Client: A lone tyrosine sits among leucines at this site on my target, the chaperone modulatory protein CbpM from Acidocella.

Target: MMDFESLHISGLDEAELGGWIEAAWVRARGAQGAWQFEAVDVARIRLIQTLRHDLEIGEAAMPVVLSLLDQLYELRRNAAKLNAALASLPPEAREAILDKLNK

Starting nanobody: QVQLQESGGGLVQAGGSLRLSCAAAGRTSGIIHLGWFRQAPGKEREFVGTMSWRSGRTYYADSVKGRFIISRDNAKNTVYLQMNSLKPEDTAVYYCAAQTNIYLSPDEADYWGQGTQVTVSS

Consultant: Every structure and binding effect here is computed, not measured. Numbering runs sequentially along each chain, without an antibody scheme, and all substitutions are in the binder.

Client: The start has no reliable pose, hence no known contacts. Should I expect Ile32Trp/Arg57Asn/Ile102Val to change binding?

Consultant: Yes, for the worse, by prediction. With a substitution in each binding loop, there is still no dependable pose to explain why.

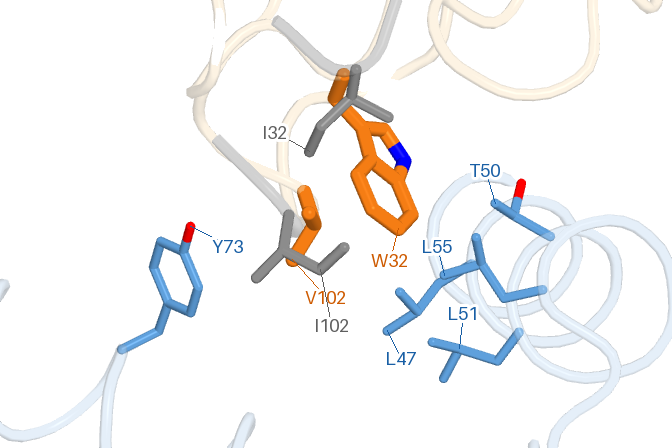
Ile102Val and Ile32Trp, with the old binder overlaid on the new pose: old side chains gray, new orange, and target residues, including Leu47 and Leu55, blue. Only one of the repeated predictions is pictured each time, with dashes for its possible hydrogen bonds; the text counts only contacts that most of the models share.

Client: Does Ser55Val/Arg57Lys/Ile102Trp, in loops CDR2 and CDR3, reduce the starting design's modelled hold?

Consultant: Yes, the predicted hold is reduced. Placement remains uncertain, and so does the cause.

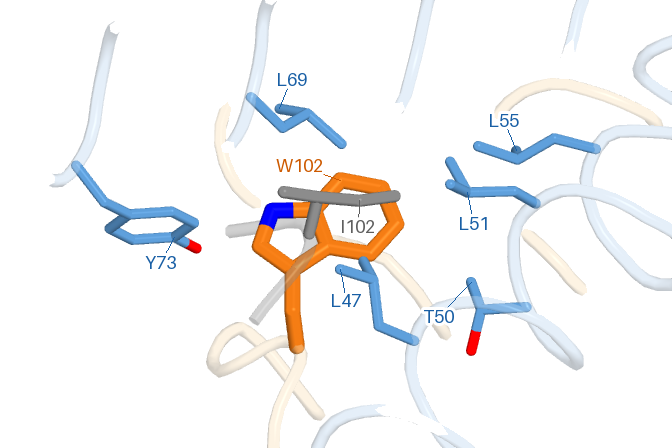
Ile102Trp with target Leu47, Leu51 and Leu69.

Client: Relative to the start, would Arg54Met/Ser55His/Tyr103Arg be expected to raise or lower binding?

Consultant: It is predicted to lower it, again without trustworthy contacts to interpret.

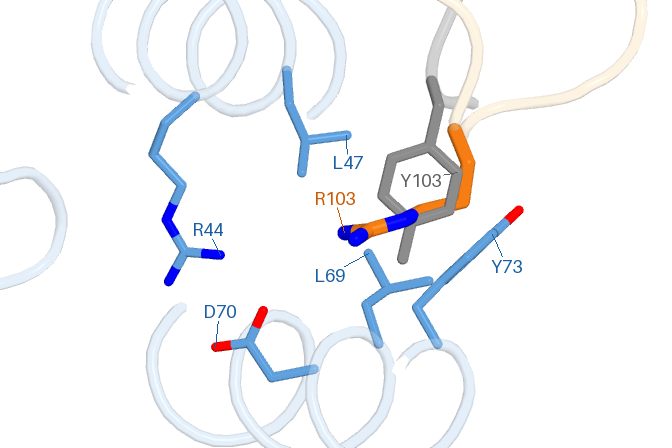
Tyr103Arg with target Leu69, Asp70 and Tyr73.

Client: Is Asn101Asp/Tyr103Leu/Pro106Tyr, all in CDR3, expected to make the start bind better?

Consultant: Yes, predicted binding rises sharply, and a credible pose appears. Asp101 forms a salt bridge with target Arg76, Leu103 nestles against target Leu69, Leu72, Tyr73 and Arg76, and Tyr106 rests on target Arg46. A leucine on a greasy helix face, with a charge pair alongside, plausibly anchors the loop, though no substitution is tested alone. All three carry forward.

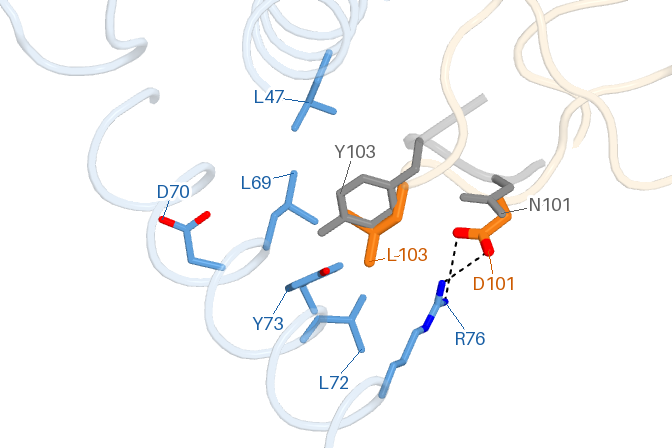
Tyr103Leu and Asn101Asp with target Leu69, Tyr73 and Arg76.

Client: I need to match the best design so far. Does Arg54Lys/Arg57Asn/Asp107Gln clear that bar? The old residues pair with target Glu56, Asp54 and Arg46, respectively.

Consultant: It roughly matches it in the predictions, but isn't kept. Lys54 lies against target Leu55 and Glu56, Asn57 hydrogen-bonds to target Asp54 and the His53 backbone, and Gln107 grazes target Arg46. New hydrogen bonds may offset the lost salt bridges.

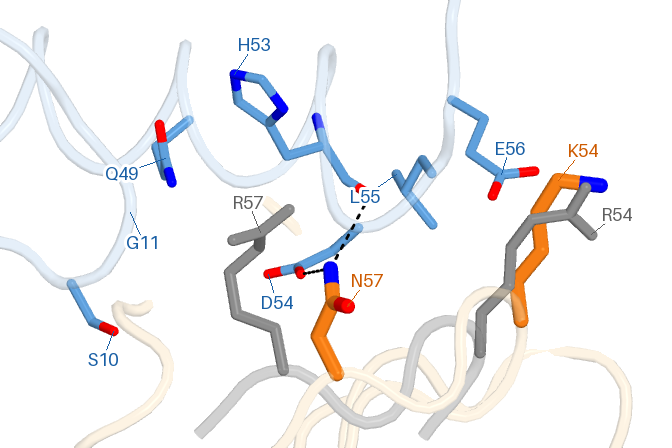
Arg54Lys and Arg57Asn with target His53, Asp54 and Glu56.

Client: Tell me whether Ile32Val/Ser55Thr/Leu103Ile affects predicted binding. Ile32 brushes target Thr50 and Leu55, Ser55 hydrogen-bonds to target Asp54, and Leu103 sits against target Tyr73 and its neighbors.

Consultant: It seems to: modelled binding weakens greatly, leaving no reliable pose. Threonine and isoleucine branch next to the backbone and may fit poorly here, but the blame can't be assigned.

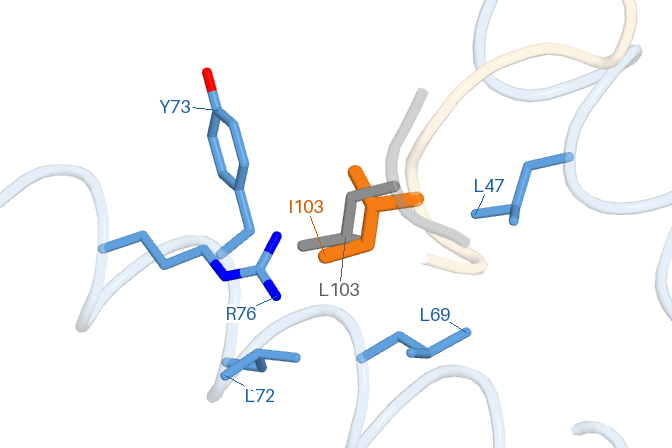
Leu103Ile with target Leu69, Leu72 and Tyr73.

Client: Should I expect Arg57Ser/Tyr106Ser/Asp107Glu to leave binding intact? Arg57 pairs with target Asp54, and the others meet target Arg46.

Consultant: Expect a change for the worse. Ser57 hardly reaches target Asp54, while Ser106 and Glu107 make no lasting contact. Loosening both loops' grip on charged partners is the likely cost.

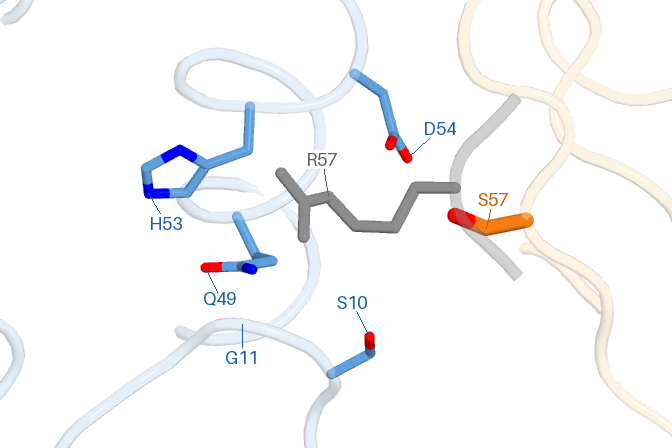
Arg57Ser with target Ser10, His53 and Asp54.

Client: Does Arg54His/Arg57Thr/Asp107Trp reduce the predicted hold? These positions again bridge to target Glu56, Asp54 and Arg46.

Consultant: Yes, the computed hold is reduced. His54 leans on target Leu55, Thr57 skims target Asp54, and Trp107 lies against target Arg46. Packing apparently compensates for the three salt bridges less well than the earlier hydrogen bonds do.

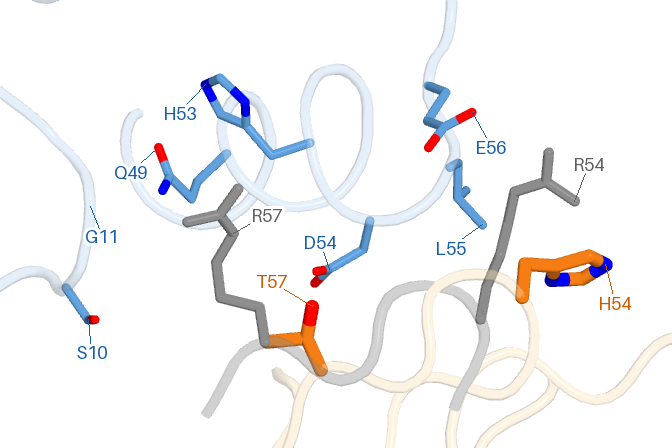
Arg54His and Arg57Thr with target Asp54, Leu55 and Glu56.

Client: Would Ser55Gln/Ile102Leu/Leu103Val raise or lower predicted binding? Ser55 bonds to target Asp54, Ile102 touches target Leu47, Leu51 and Leu69, and Leu103 covers the neighboring patch.

Consultant: It is expected to lower it substantially, with no settled pose. Both CDR3 residues remain hydrophobic, so shape may matter, although Gln55 could also be responsible.

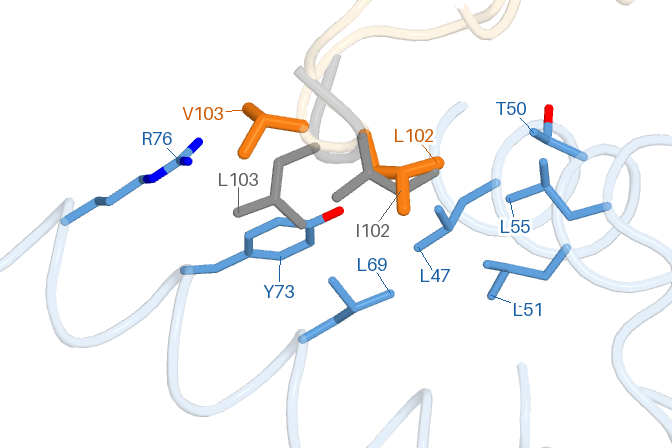
Ile102Leu and Leu103Val with target Leu47, Leu69 and Tyr73.

Client: Is Thr28Ile/Tyr59Gln/Ser105Asp expected to bind better? Thr28 has no stable contact, Tyr59 touches target Ser10, Gln49 and Asp54, and Ser105 just reaches target Arg46.

Consultant: Yes, predicted binding goes up, and all three are kept. Gln59 hydrogen-bonds to the target's loop backbone at His8 and Ser10, and Asp105 forms a salt bridge with target Arg46. Either could explain the gain, since an amide suits exposed backbone and an acid suits arginine. Ile28 remains unengaged.

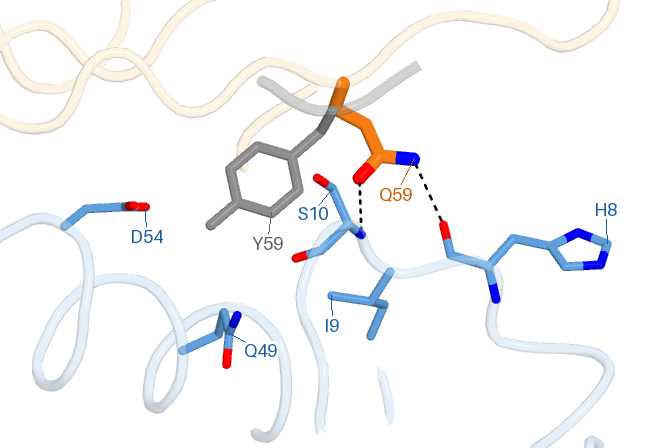
Tyr59Gln with target His8, Ile9 and Ser10.

Client: Is Gly30Arg/Gln59Tyr/Ile102Val at least as good as that design? Gly30 has no regular partner, Gln59 holds the target's loop, and Ile102 meets target Leu47, Leu51 and Leu69.

Consultant: No, it is predicted to fall short. Arg30 finds no partner, Tyr59 returns to target Asp54, and Val102 keeps only target Leu69. Binder positions 57 to 59 lose their hydrogen bonds to the target's loop, which may explain the decline.

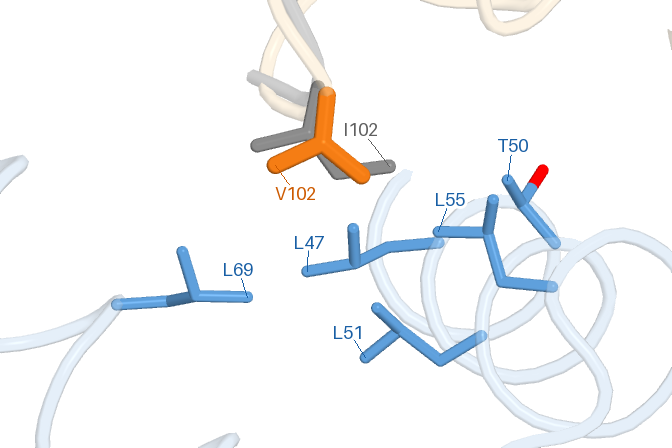
Ile102Val with target Leu47, Leu51 and Leu69.

Client: Tell me whether Arg54Thr/Arg57Ser/Ile102Val affects modelled binding. Arg54 now rests on target Leu55, Arg57 engages target Ser10 and Asp54, and Ile102 meets the same leucines.

Consultant: It seems to: computed binding weakens severely, and the pose becomes uncertain. Removing two positive charges beside an acidic stretch of the target is a plausible cause.

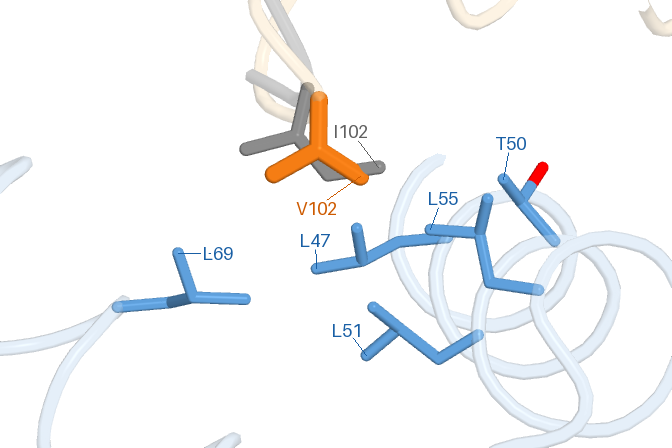
Ile102Val with target Leu47, Thr50 and Leu55.

Client: Should I expect Arg57Lys/Ile102Leu, starting from those same contacts, to leave binding intact?

Consultant: Expect it to be far worse. Lys57 has no persistent contact, Leu102 keeps only target Leu51, and binder Thr58 and Gln59 lose their bonds to target Ser10. Charge and greasiness are conserved, which suggests that geometry matters: arginine's forked tip, the branching at 102, or both.

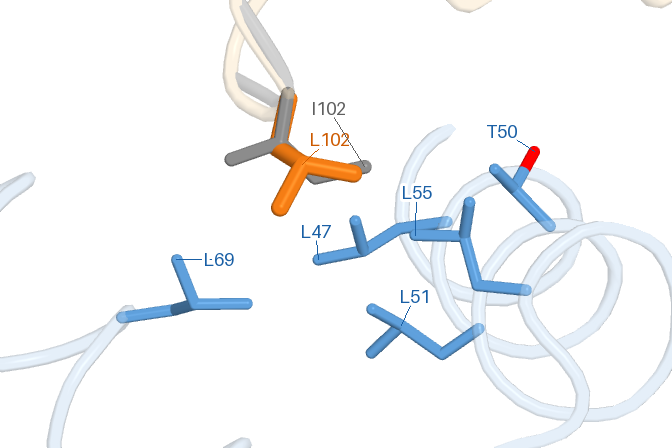
Ile102Leu with target Leu47, Leu51 and Leu69.

Client: Does Ile102Met/Leu103Asp/Tyr106Gln reduce the computed hold? The first two cover the target's leucines, and Tyr106 lies on target Arg46.

Consultant: Yes, the predicted hold drops steeply, with no convincing pose. Putting aspartate's charge on a hydrophobic patch is probably costly, though the other substitutions may contribute.

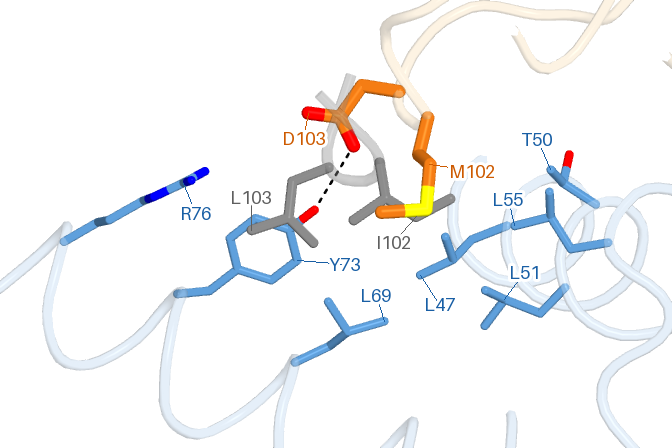
Ile102Met and Leu103Asp with target Leu47, Leu69 and Tyr73.

Client: Relative to the best design so far, would Ser55Lys/Ile102Val be expected to raise or lower binding? Ser55 bonds to target Asp54, and Ile102 touches target Leu47, Leu51 and Leu69.

Consultant: It is predicted to raise it, and both carry forward. Lys55 lies along target Asp54 and forms a salt bridge with target Glu56. Val102 retains target Leu47 and Leu69, and binder His33 regains target Thr50 and Asp54. The new charge pair is a likely contributor. Valine also appears in three variants predicted to be weaker, so it may merely be tolerated.

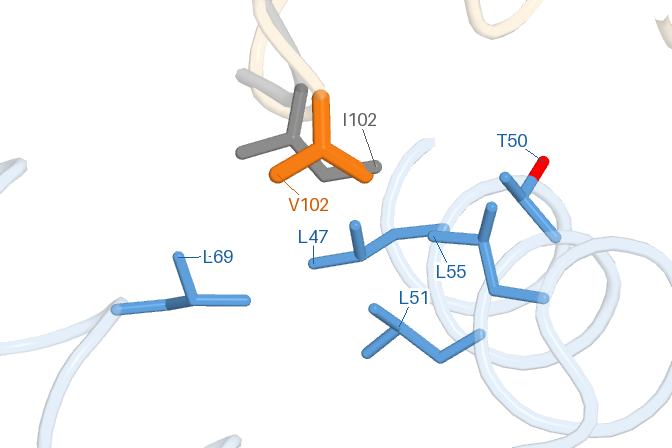
Ile102Val with target Leu47, Thr50 and Leu69.

Client: Does Ser52Tyr/Gln59Phe/Val102Met improve on that? Ser52 sits against target Asp54, Gln59 holds the target's loop, and Val102 meets target Leu47 and Leu69.

Consultant: No, modelled binding is much worse, and no placement is dependable. The larger side chains may crowd the interface, and phenylalanine cannot make glutamine's hydrogen bonds.

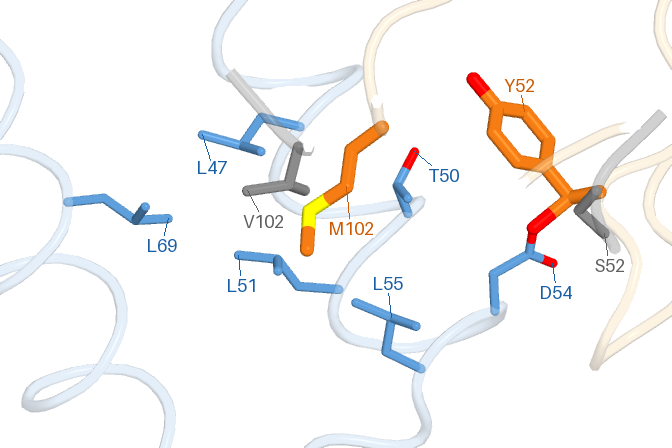
Val102Met and Ser52Tyr with target Leu47, Asp54 and Leu69.

Client: Does Ser52Arg/Arg57His at least match the best design so far? Both old residues touch target Asp54, and Arg57 also holds target Ser10.

Consultant: No, it is predicted to fall far short. Arg52 only grazes target Thr50 and Asp54, His57 disengages, and binder His33 and Thr58 lose hydrogen bonds. An arginine at 52 apparently cannot stand in for the one at 57.

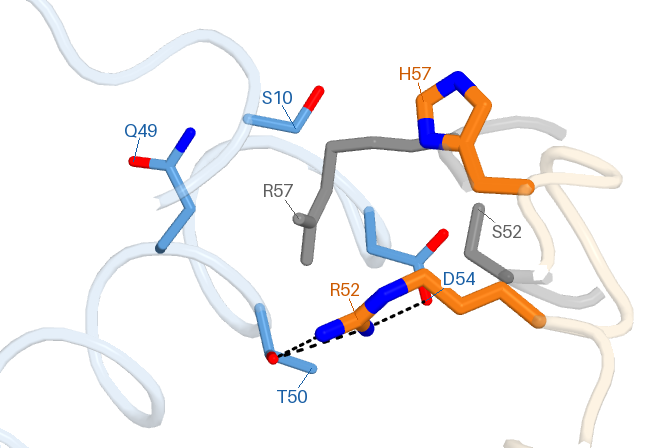
Arg57His and Ser52Arg with target Ser10, Thr50 and Asp54.

Client: Which design is best overall?

Consultant: The one carrying Thr28Ile/Ser55Lys/Tyr59Gln/Asn101Asp/Ile102Val/Tyr103Leu/Ser105Asp/Pro106Tyr. It is predicted to bind far better than the start, with moderate confidence in its interface.

Its sequence: QVQLQESGGGLVQAGGSLRLSCAAAGRISGIIHLGWFRQAPGKEREFVGTMSWRKGRTQYADSVKGRFIISRDNAKNTVYLQMNSLKPEDTAVYYCAAQTDVLLDYDEADYWGQGTQVTVSS

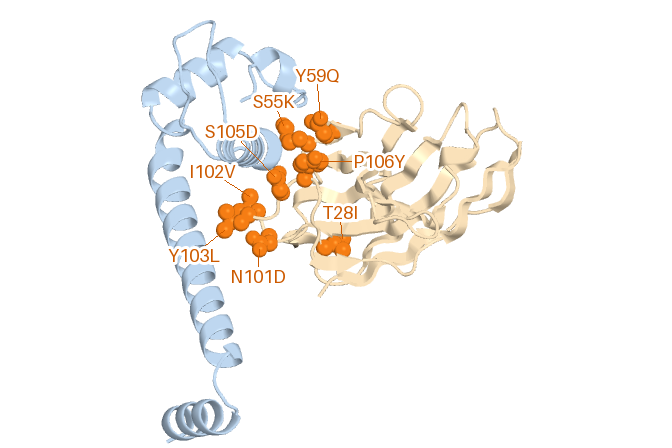
The final complex, with the target pale blue, the binder pale orange and side chains that differ from the start as orange spheres.

Client: So what does this target want from a binder?

Consultant: The predictions favor a hydrophobic center flanked by complementary charges. In CDR3, that means leucine at 103 and valine or isoleucine at 102 against the target's leucines and Tyr73. Aspartates at 101 and 105 pair with target Arg76 and Arg46, and tyrosine at 106 rests on the latter.

In CDR2, they favor positive side chains at 54, 55 and 57 facing target Asp54 and Glu56, a small residue at 52, and glutamine at 59 for the target's loop backbone. CDR1 adds a hydrogen bond from His33 to target Asp54.

They disfavor variants with bulk at 52, with leucine, methionine or tryptophan at 102, or with charge or branching near the backbone at 103, along with those that leave 57 without a polar contact. Because every variant combines substitutions, each single-position preference remains an inference.